Target, an N-acetyltransferase from Flavobacterium: MIKKIKPYLKVKKIDVLIYYMTPDFVTAFPSLDYQIDKQGIDANKTKYSITIDSICIHKSFLFKKLNILKLIDRKGPTIGDCVTIPEYKGKSIYPFVINHIAKEVLKEDNEVFIIVNSDNVSSIRGIEKAGFKLHTRIKAKRFLLFYYNVNRKA

Starting design, an 87-residue minibinder: QEEEAEINKYMTLQGFKTMMVRFKDLNAELHKEFMAKVAAAPKGLSGPQLHQMFADFVKANRERFLKAIKKYSIENEVSEEEAPEEQ

Structure prediction before any mutation:
Amino acid sequence: MIKKIKPYLKVKKIDVLIYYMTPDFVTAFPSLDYQIDKQGIDANKTKYSITIDSICIHKSFLFKKLNILKLIDRKGPTIGDCVTIPEYKGKSIYPFVINHIAKEVLKEDNEVFIIVNSDNVSSIRGIEKAGFKLHTRIKAKRFLLFYYNVNRKA
Amino acid sequence: QEEEAEINKYMTLQGFKTMMVRFKDLNAELHKEFMAKVAAAPKGLSGPQLHQMFADFVKANRERFLKAIKKYSIENEVSEEEAPEEQ
Repeated sequence: MIKKIKPYLKVKKIDVLIYYMTPDFVTAFPSLDYQIDKQGIDANKTKYSITIDSICIHKSFLFKKLNILKLIDRKGPTIGDCVTIPEYKGKSIYPFVINHIAKEVLKEDNEVFIIVNSDNVSSIRGIEKAGFKLHTRIKAKRFLLFYYNVNRKA
Repeated sequence: QEEEAEINKYMTLQGFKTMMVRFKDLNAELHKEFMAKVAAAPKGLSGPQLHQMFADFVKANRERFLKAIKKYSIENEVSEEEAPEEQ
């Protein structure tokens, strides 16, 4: 319990890009020979993973709602906490998985989002390769659940 | 101590007032207790000074704040995570 409060007690500098996809521009991505397994973690969080020889080589999560989207007056599922192990990087697994999740989400929702630190060039490249478009850049400070000094640029 | 200084570096009075509105929505009892401390403090405190008072109050009441954050997340069906990480 005490360990969970530590991130909330620090002021965090936020400099993120918010990407999105809609049914209007959803893009096909080449099918890869990987089995994506889906598992509900809780009411707000779903895990998507790829396992090869009992090793999880990729995981991604879908969040039903995130407070940061209120800063752009949007609601909708957000993909995040995506990890590909080093041995499997450079094989287009990340864009393949996030495109797969997006297409599934867009059957029931009008928008799906991804939030990425503005300096994360490799993830930005994969996000754009998967067909996501830039919606807004957010610069802000955060303490607890509260955003302040918010600057939004499209 | 360096973390506390970093907390205060960019807080304006307007930013602090905005934060207090959201804090009241999080937990009205904690907000009332904190505002009583503000009322008892010397007049003319800066945004950073007020923010430091708030950070100290949060530390002194950490279990109550953790419970309030968890309750808020459940009631609003949102993740406790504010921005997921990418790799």

The site on the target includes a hydrophobic stretch from F143 to Y148, a helical patch around I5, Y8 and L9, and a more polar segment holding K65, N67 and K70. Every structure and every shift in binding described here is computed, not measured. Each candidate is compared with the parent sequence, meaning the best design so far. That is initially the starting design, which cannot be placed on the target with confidence. Residues belong to the binder unless marked as the target's.

I'd call S79G neutral for predicted binding. Neither serine nor glycine at this loop position gives a reliable pose, so there are no contacts to compare, and S79 stays.

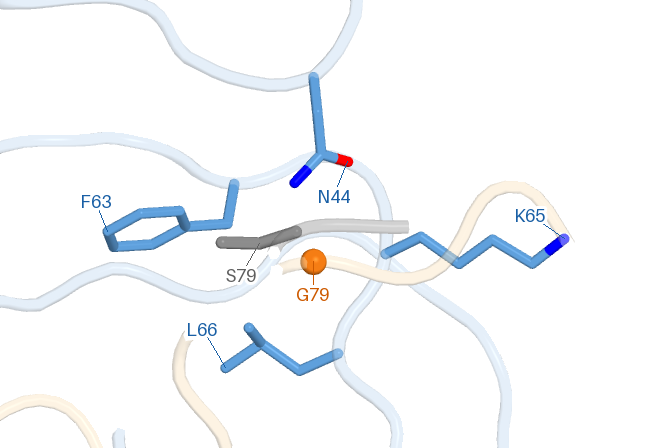
S79G near target F63, K65 and L66, with the old side chain in gray, the new in orange and target residues in blue. Throughout, dashed lines are the polar contacts of just the one model drawn; the text counts only contacts that most of the models share.

After E81L and E86N, the binder is predicted to gain affinity over the parent sequence. A defined pose emerges, with L81 against target F63 and N86 hydrogen-bonded to target N120. The C-terminal loop loses negative charge and acquires a hydrophobic side chain, which may help it settle, though neither change can be credited alone. Both are carried forward.

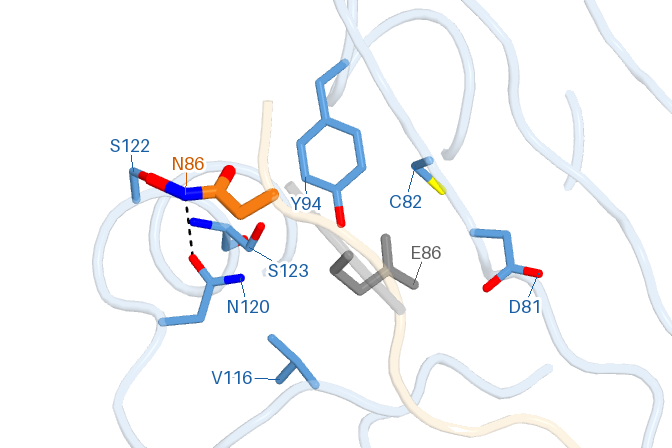
E86N among target D81, Y94, N120 and S123.

V78A is annotated as a probable loss in predicted binding. In the parent sequence, this loop valine rests against target K65, and with alanine the pose becomes uncertain. A methyl group may offer too little surface to steady the loop.

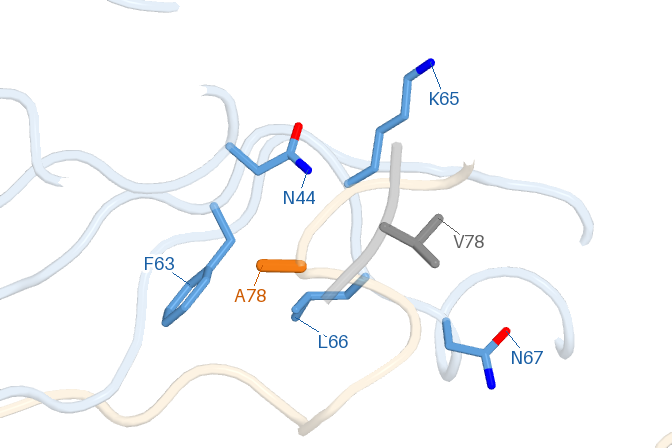
V78A laid onto the earlier pose, beside target K65, L66 and N67.

The predicted affinity with Y72L and Q87D roughly equals that of the parent sequence. In helix 4, Y72 hydrogen-bonds to target K70, whereas leucine only grazes target L145. At the chain's end, Q87 lies against target K89, while aspartate just brushes it and target T84. F54 loses target L144, but E85 gains a backbone hydrogen bond with target C82, perhaps offsetting the losses. Neither change is kept.

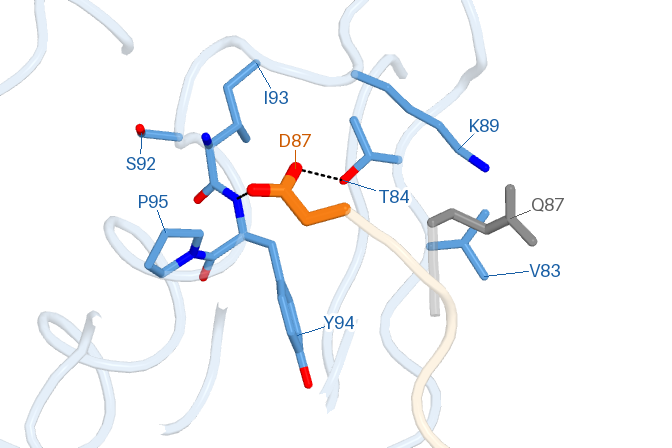
Q87D near target T84, K89 and Y94.

I'd call M11F with R22F a loser for predicted binding. M11, in a loop, normally meets target Y148, and R22, in helix 2, meets target F146. Phenylalanines might seem suited to these aromatic partners, yet the candidate has no dependable pose. Either rigid ring may fit poorly where a flexible chain sat.

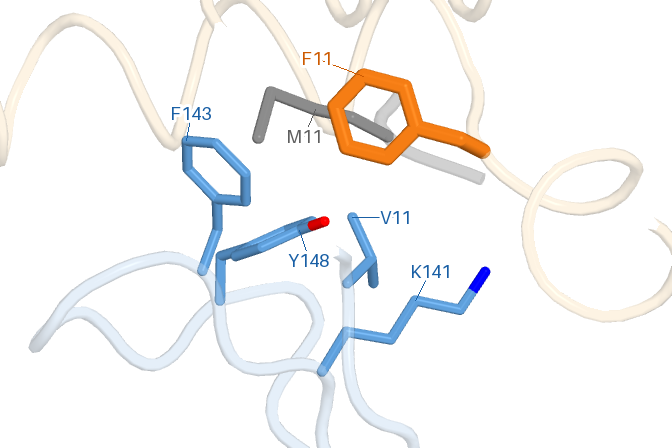
M11F near target V11, F143 and Y148.

After A55K and S79E, the binder is expected to show a large loss in affinity. A55 in helix 4 sits against target F143, and the S79 backbone hydrogen-bonds to the backbone of target K65 and N67. The candidate no longer docks convincingly. A long, charged lysine may suit the aromatic patch badly, but the glutamate could also be responsible.

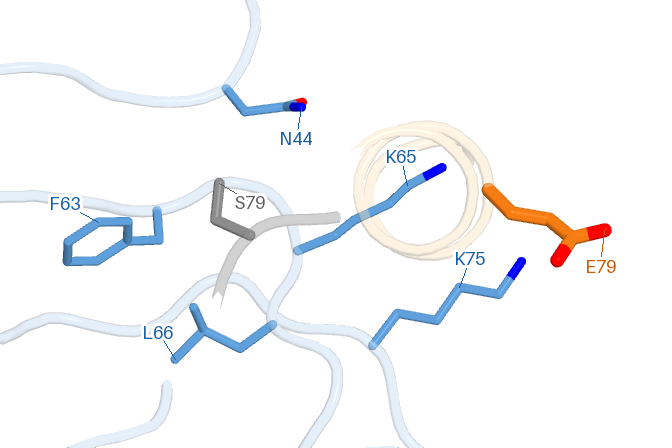
S79E laid onto the earlier pose, near target F63, K65 and L66.

K70V with P84V is annotated as probably a worse binder in the prediction. In the parent sequence, K70 in helix 4 touches target M1, and P84 in the loop nestles against target G80, I115 and V116. With the valines, placement is uncertain. Valine's poor fit to helices and the loss of proline's rigidity are both possible causes.

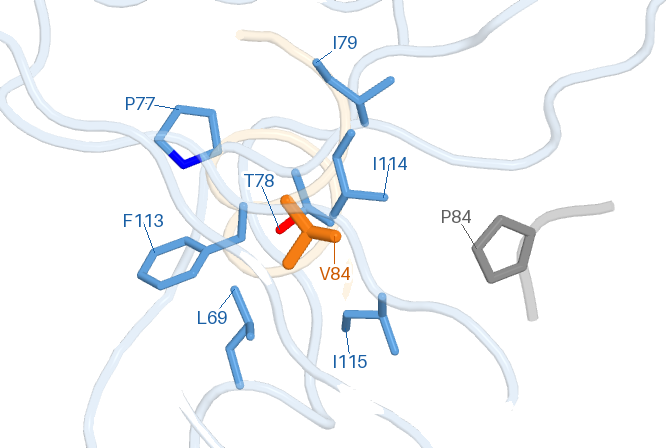
P84V laid onto the earlier pose, near target I79, F113 and I115.

The computed affinity conferred by Q1E about matches that of the parent sequence. Neither residue holds a lasting target contact from the N-terminus. Elsewhere, L81 reaches target L145 and E85 pairs its backbone with target D81, to no evident benefit. Q1 stays.

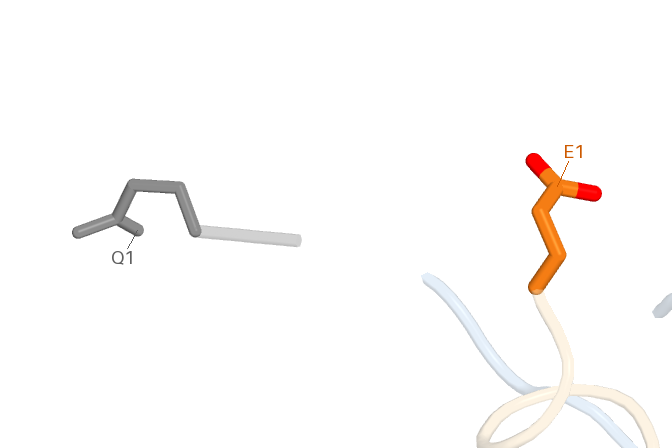
Q1E with the old binder laid onto the new pose and no target residue close enough to draw.

I'd call A55F with V78D a loser for modelled binding. The changes fall where A55 meets target F143 and V78 meets target K65, and they leave no trustworthy pose. Ring stacking and a salt bridge look plausible on paper, but phenylalanine may be too large, or aspartate may be a poor substitute for valine's nonpolar surface.

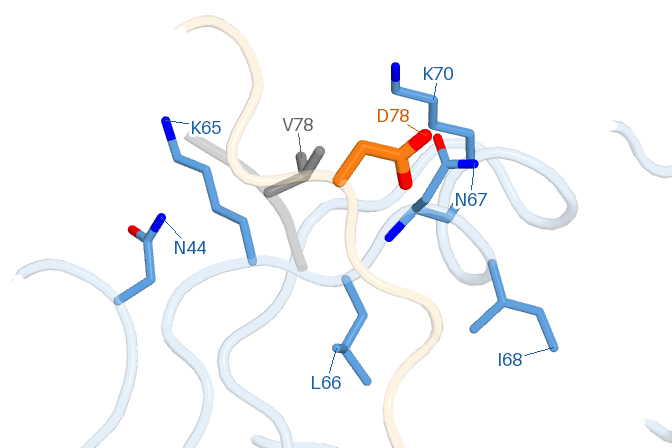
V78D laid onto the earlier pose, near target K65, N67 and K70.

After E77G, the binder shows a large predicted gain in affinity. The glutamate's packing and salt bridge with target K65 give way to a backbone-to-backbone hydrogen bond between G77 and target N67, and the pose shifts. V78 and S79 release target K65, I69 moves from target L145 to target Y8, and R62 bonds to the backbone of target K3. R22 also ends up near the like charge of target K70. Glycine's backbone freedom probably permits this arrangement, and the change joins the parent sequence.

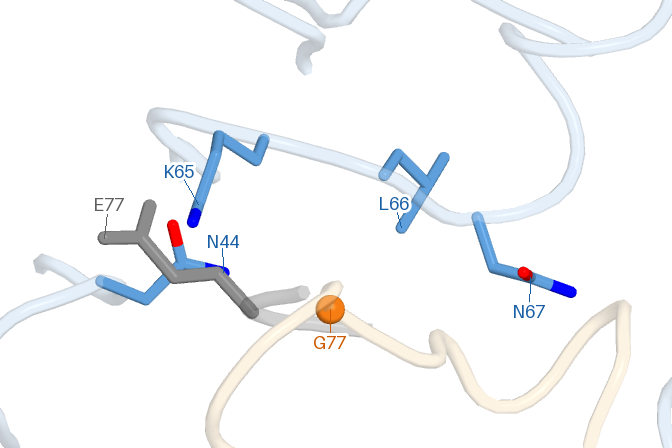
E77G with the old binder laid onto the new pose, beside target K65, L66 and N67.

E75G is annotated as probably neutral for predicted binding. This helix 4 position hydrogen-bonds to target K65 through its backbone, which glycine does too, so the side chain seems dispensable. R62 loses its bond to target K3, while R22 moves clear of target K70. E75 is retained.

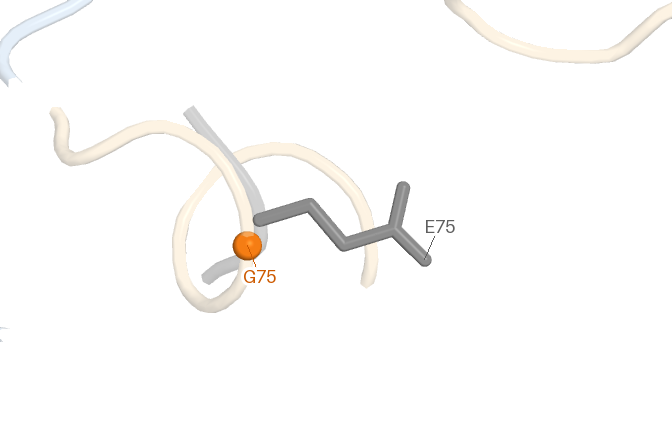
E75G, with no target residue near enough to be drawn.

The predicted affinity conferred by R22Q far exceeds that of the parent sequence. Arginine lies on target F146 but holds a positive charge near target K70. Glutamine keeps the F146 contact, packs against target Y147 and hydrogen-bonds to its backbone, while S79 gains target L66. Relief of the repulsion and a well-placed amide likely both contribute. Q22 is carried forward.

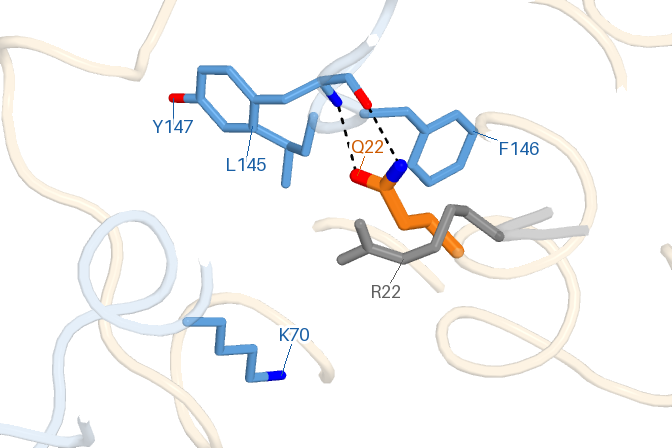
R22Q beside target K70, F146 and Y147.

I'd call Q22W a loser for predicted binding. Tryptophan preserves the packing on target F146 and Y147 and the bond to the latter's backbone, and it also reaches target K70 and L71. The contacts alone do not explain the loss, though the bulky ring may be hard to accommodate.

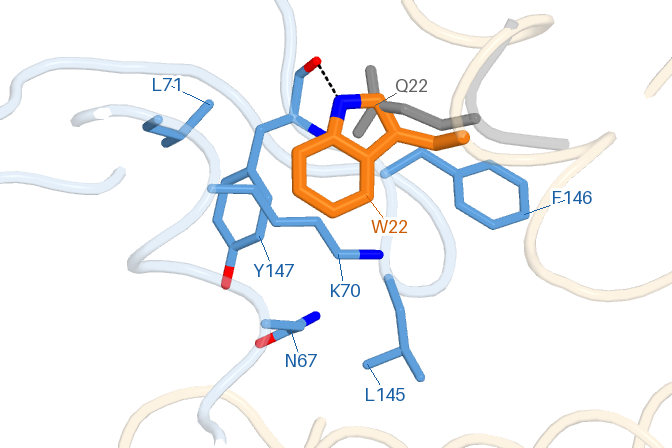
Q22W among target K70, L71, F146 and Y147.

After P84M, the binder is expected to lose a great deal of affinity. Proline now lies against target P7 and Y8, whereas methionine goes to target I68 in a shifted pose. The G77 and S79 backbones pair with target K65, but V58 leaves target I5, and Y72 and E75 lose their bonds to target K70 and K65, respectively. Proline may hold the loop in register, which would also fit the earlier loss involving P84V.

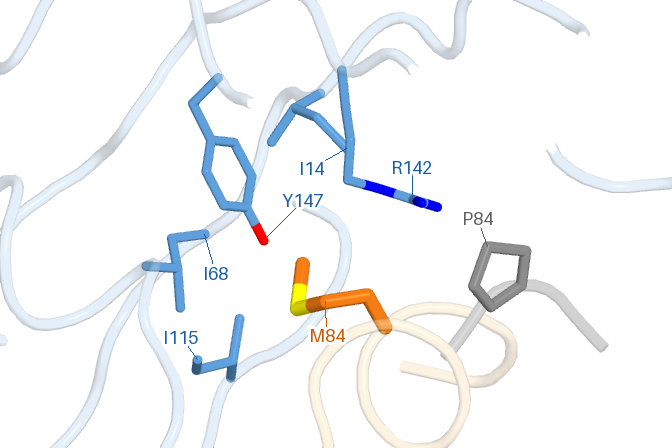
P84M with the old binder laid onto the new pose, near target I68, R142 and Y147.

G15A with H51V is annotated as probably a weaker binder in the model. In helix 2, alanine rests on target Y148, which glycine only skims. In helix 4, however, valine fails to keep histidine's contact with target F143. S79 also loses target L66, and the E82 backbone loses target R142. These losses may outweigh the added packing, though the changes are not tested separately.

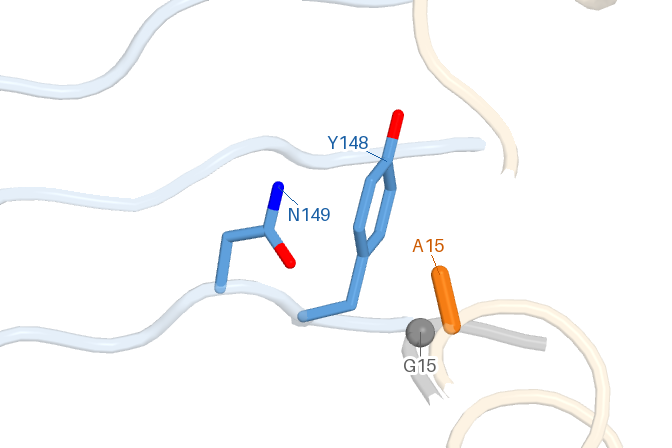
G15A beside target Y148 and N149.

The computed affinity with F23V and L81F trails that of the parent sequence by a wide margin. V23 in helix 2 still meets target F146, with a smaller side chain. F81 keeps target V16 and I115 and adds target I68, but lacks leucine's contact with target V116 and its backbone bond to target R142. Elsewhere, T18, E75 and E82 lose contacts. Too little bulk at 23, too much at 81, or both could account for this.

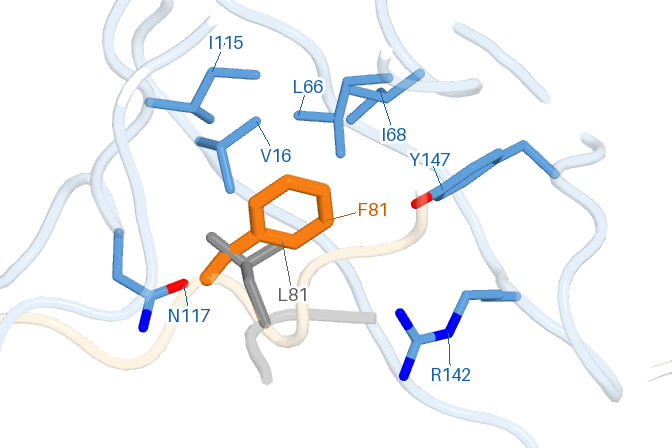
L81F among target V16, I68, I115 and R142.

I'd call M11R with G77P a heavy loser for predicted binding. Arginine gives up methionine's contact with target Y148 and finds no stable partner. P77 keeps the backbone bond with target N67 and touches target N44 and K65, but neighbouring N76 loses its backbone pairing with target L66, and H51 moves from target F143 to Y148. Charge at a hydrophobic contact and a stiffened loop are both plausible causes.

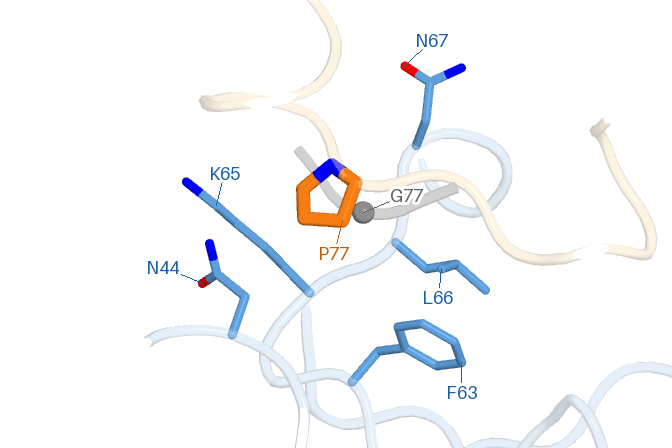
G77P beside target N44, K65, L66 and N67.

The best design overall carries R22Q, E77G, E81L and E86N. It has a confidently modelled interface and is predicted to bind far better than the start.

Final sequence: QEEEAEINKYMTLQGFKTMMVQFKDLNAELHKEFMAKVAAAPKGLSGPQLHQMFADFVKANRERFLKAIKKYSIENGVSELEAPENQ

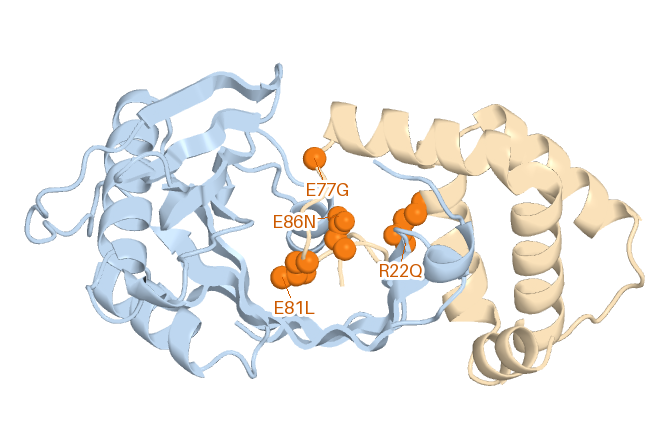
The whole final complex, with the target in pale blue, the binder in pale orange and side chains that differ from the start as orange spheres.

The predictions favor a binder that covers the target's F143 to Y148 stretch with M11, M19, F23, L26, H51 and F54, while V58, L66 and I69 give nonpolar cover to the patch around target I5, Y8 and L9. At position 22 they favor an uncharged, moderately sized hydrogen-bonding side chain, with glutamine ahead of both arginine and tryptophan. The C-terminal loop does best with glycine at 77, pairing its backbone with target N67, leucine at 81 against target V16, I115 and V116, and proline at 84 against target P7 and Y8. Positions 1 and 75 tolerate the changes tried.

The predictions argue against positive charge near target K70, extra bulk at 22 and replacing P84. Paired changes suggest, less firmly, avoiding large residues at 55, smaller ones at 23 and 51, an aromatic ring at 81, proline at 77, and phenylalanine or arginine at 11.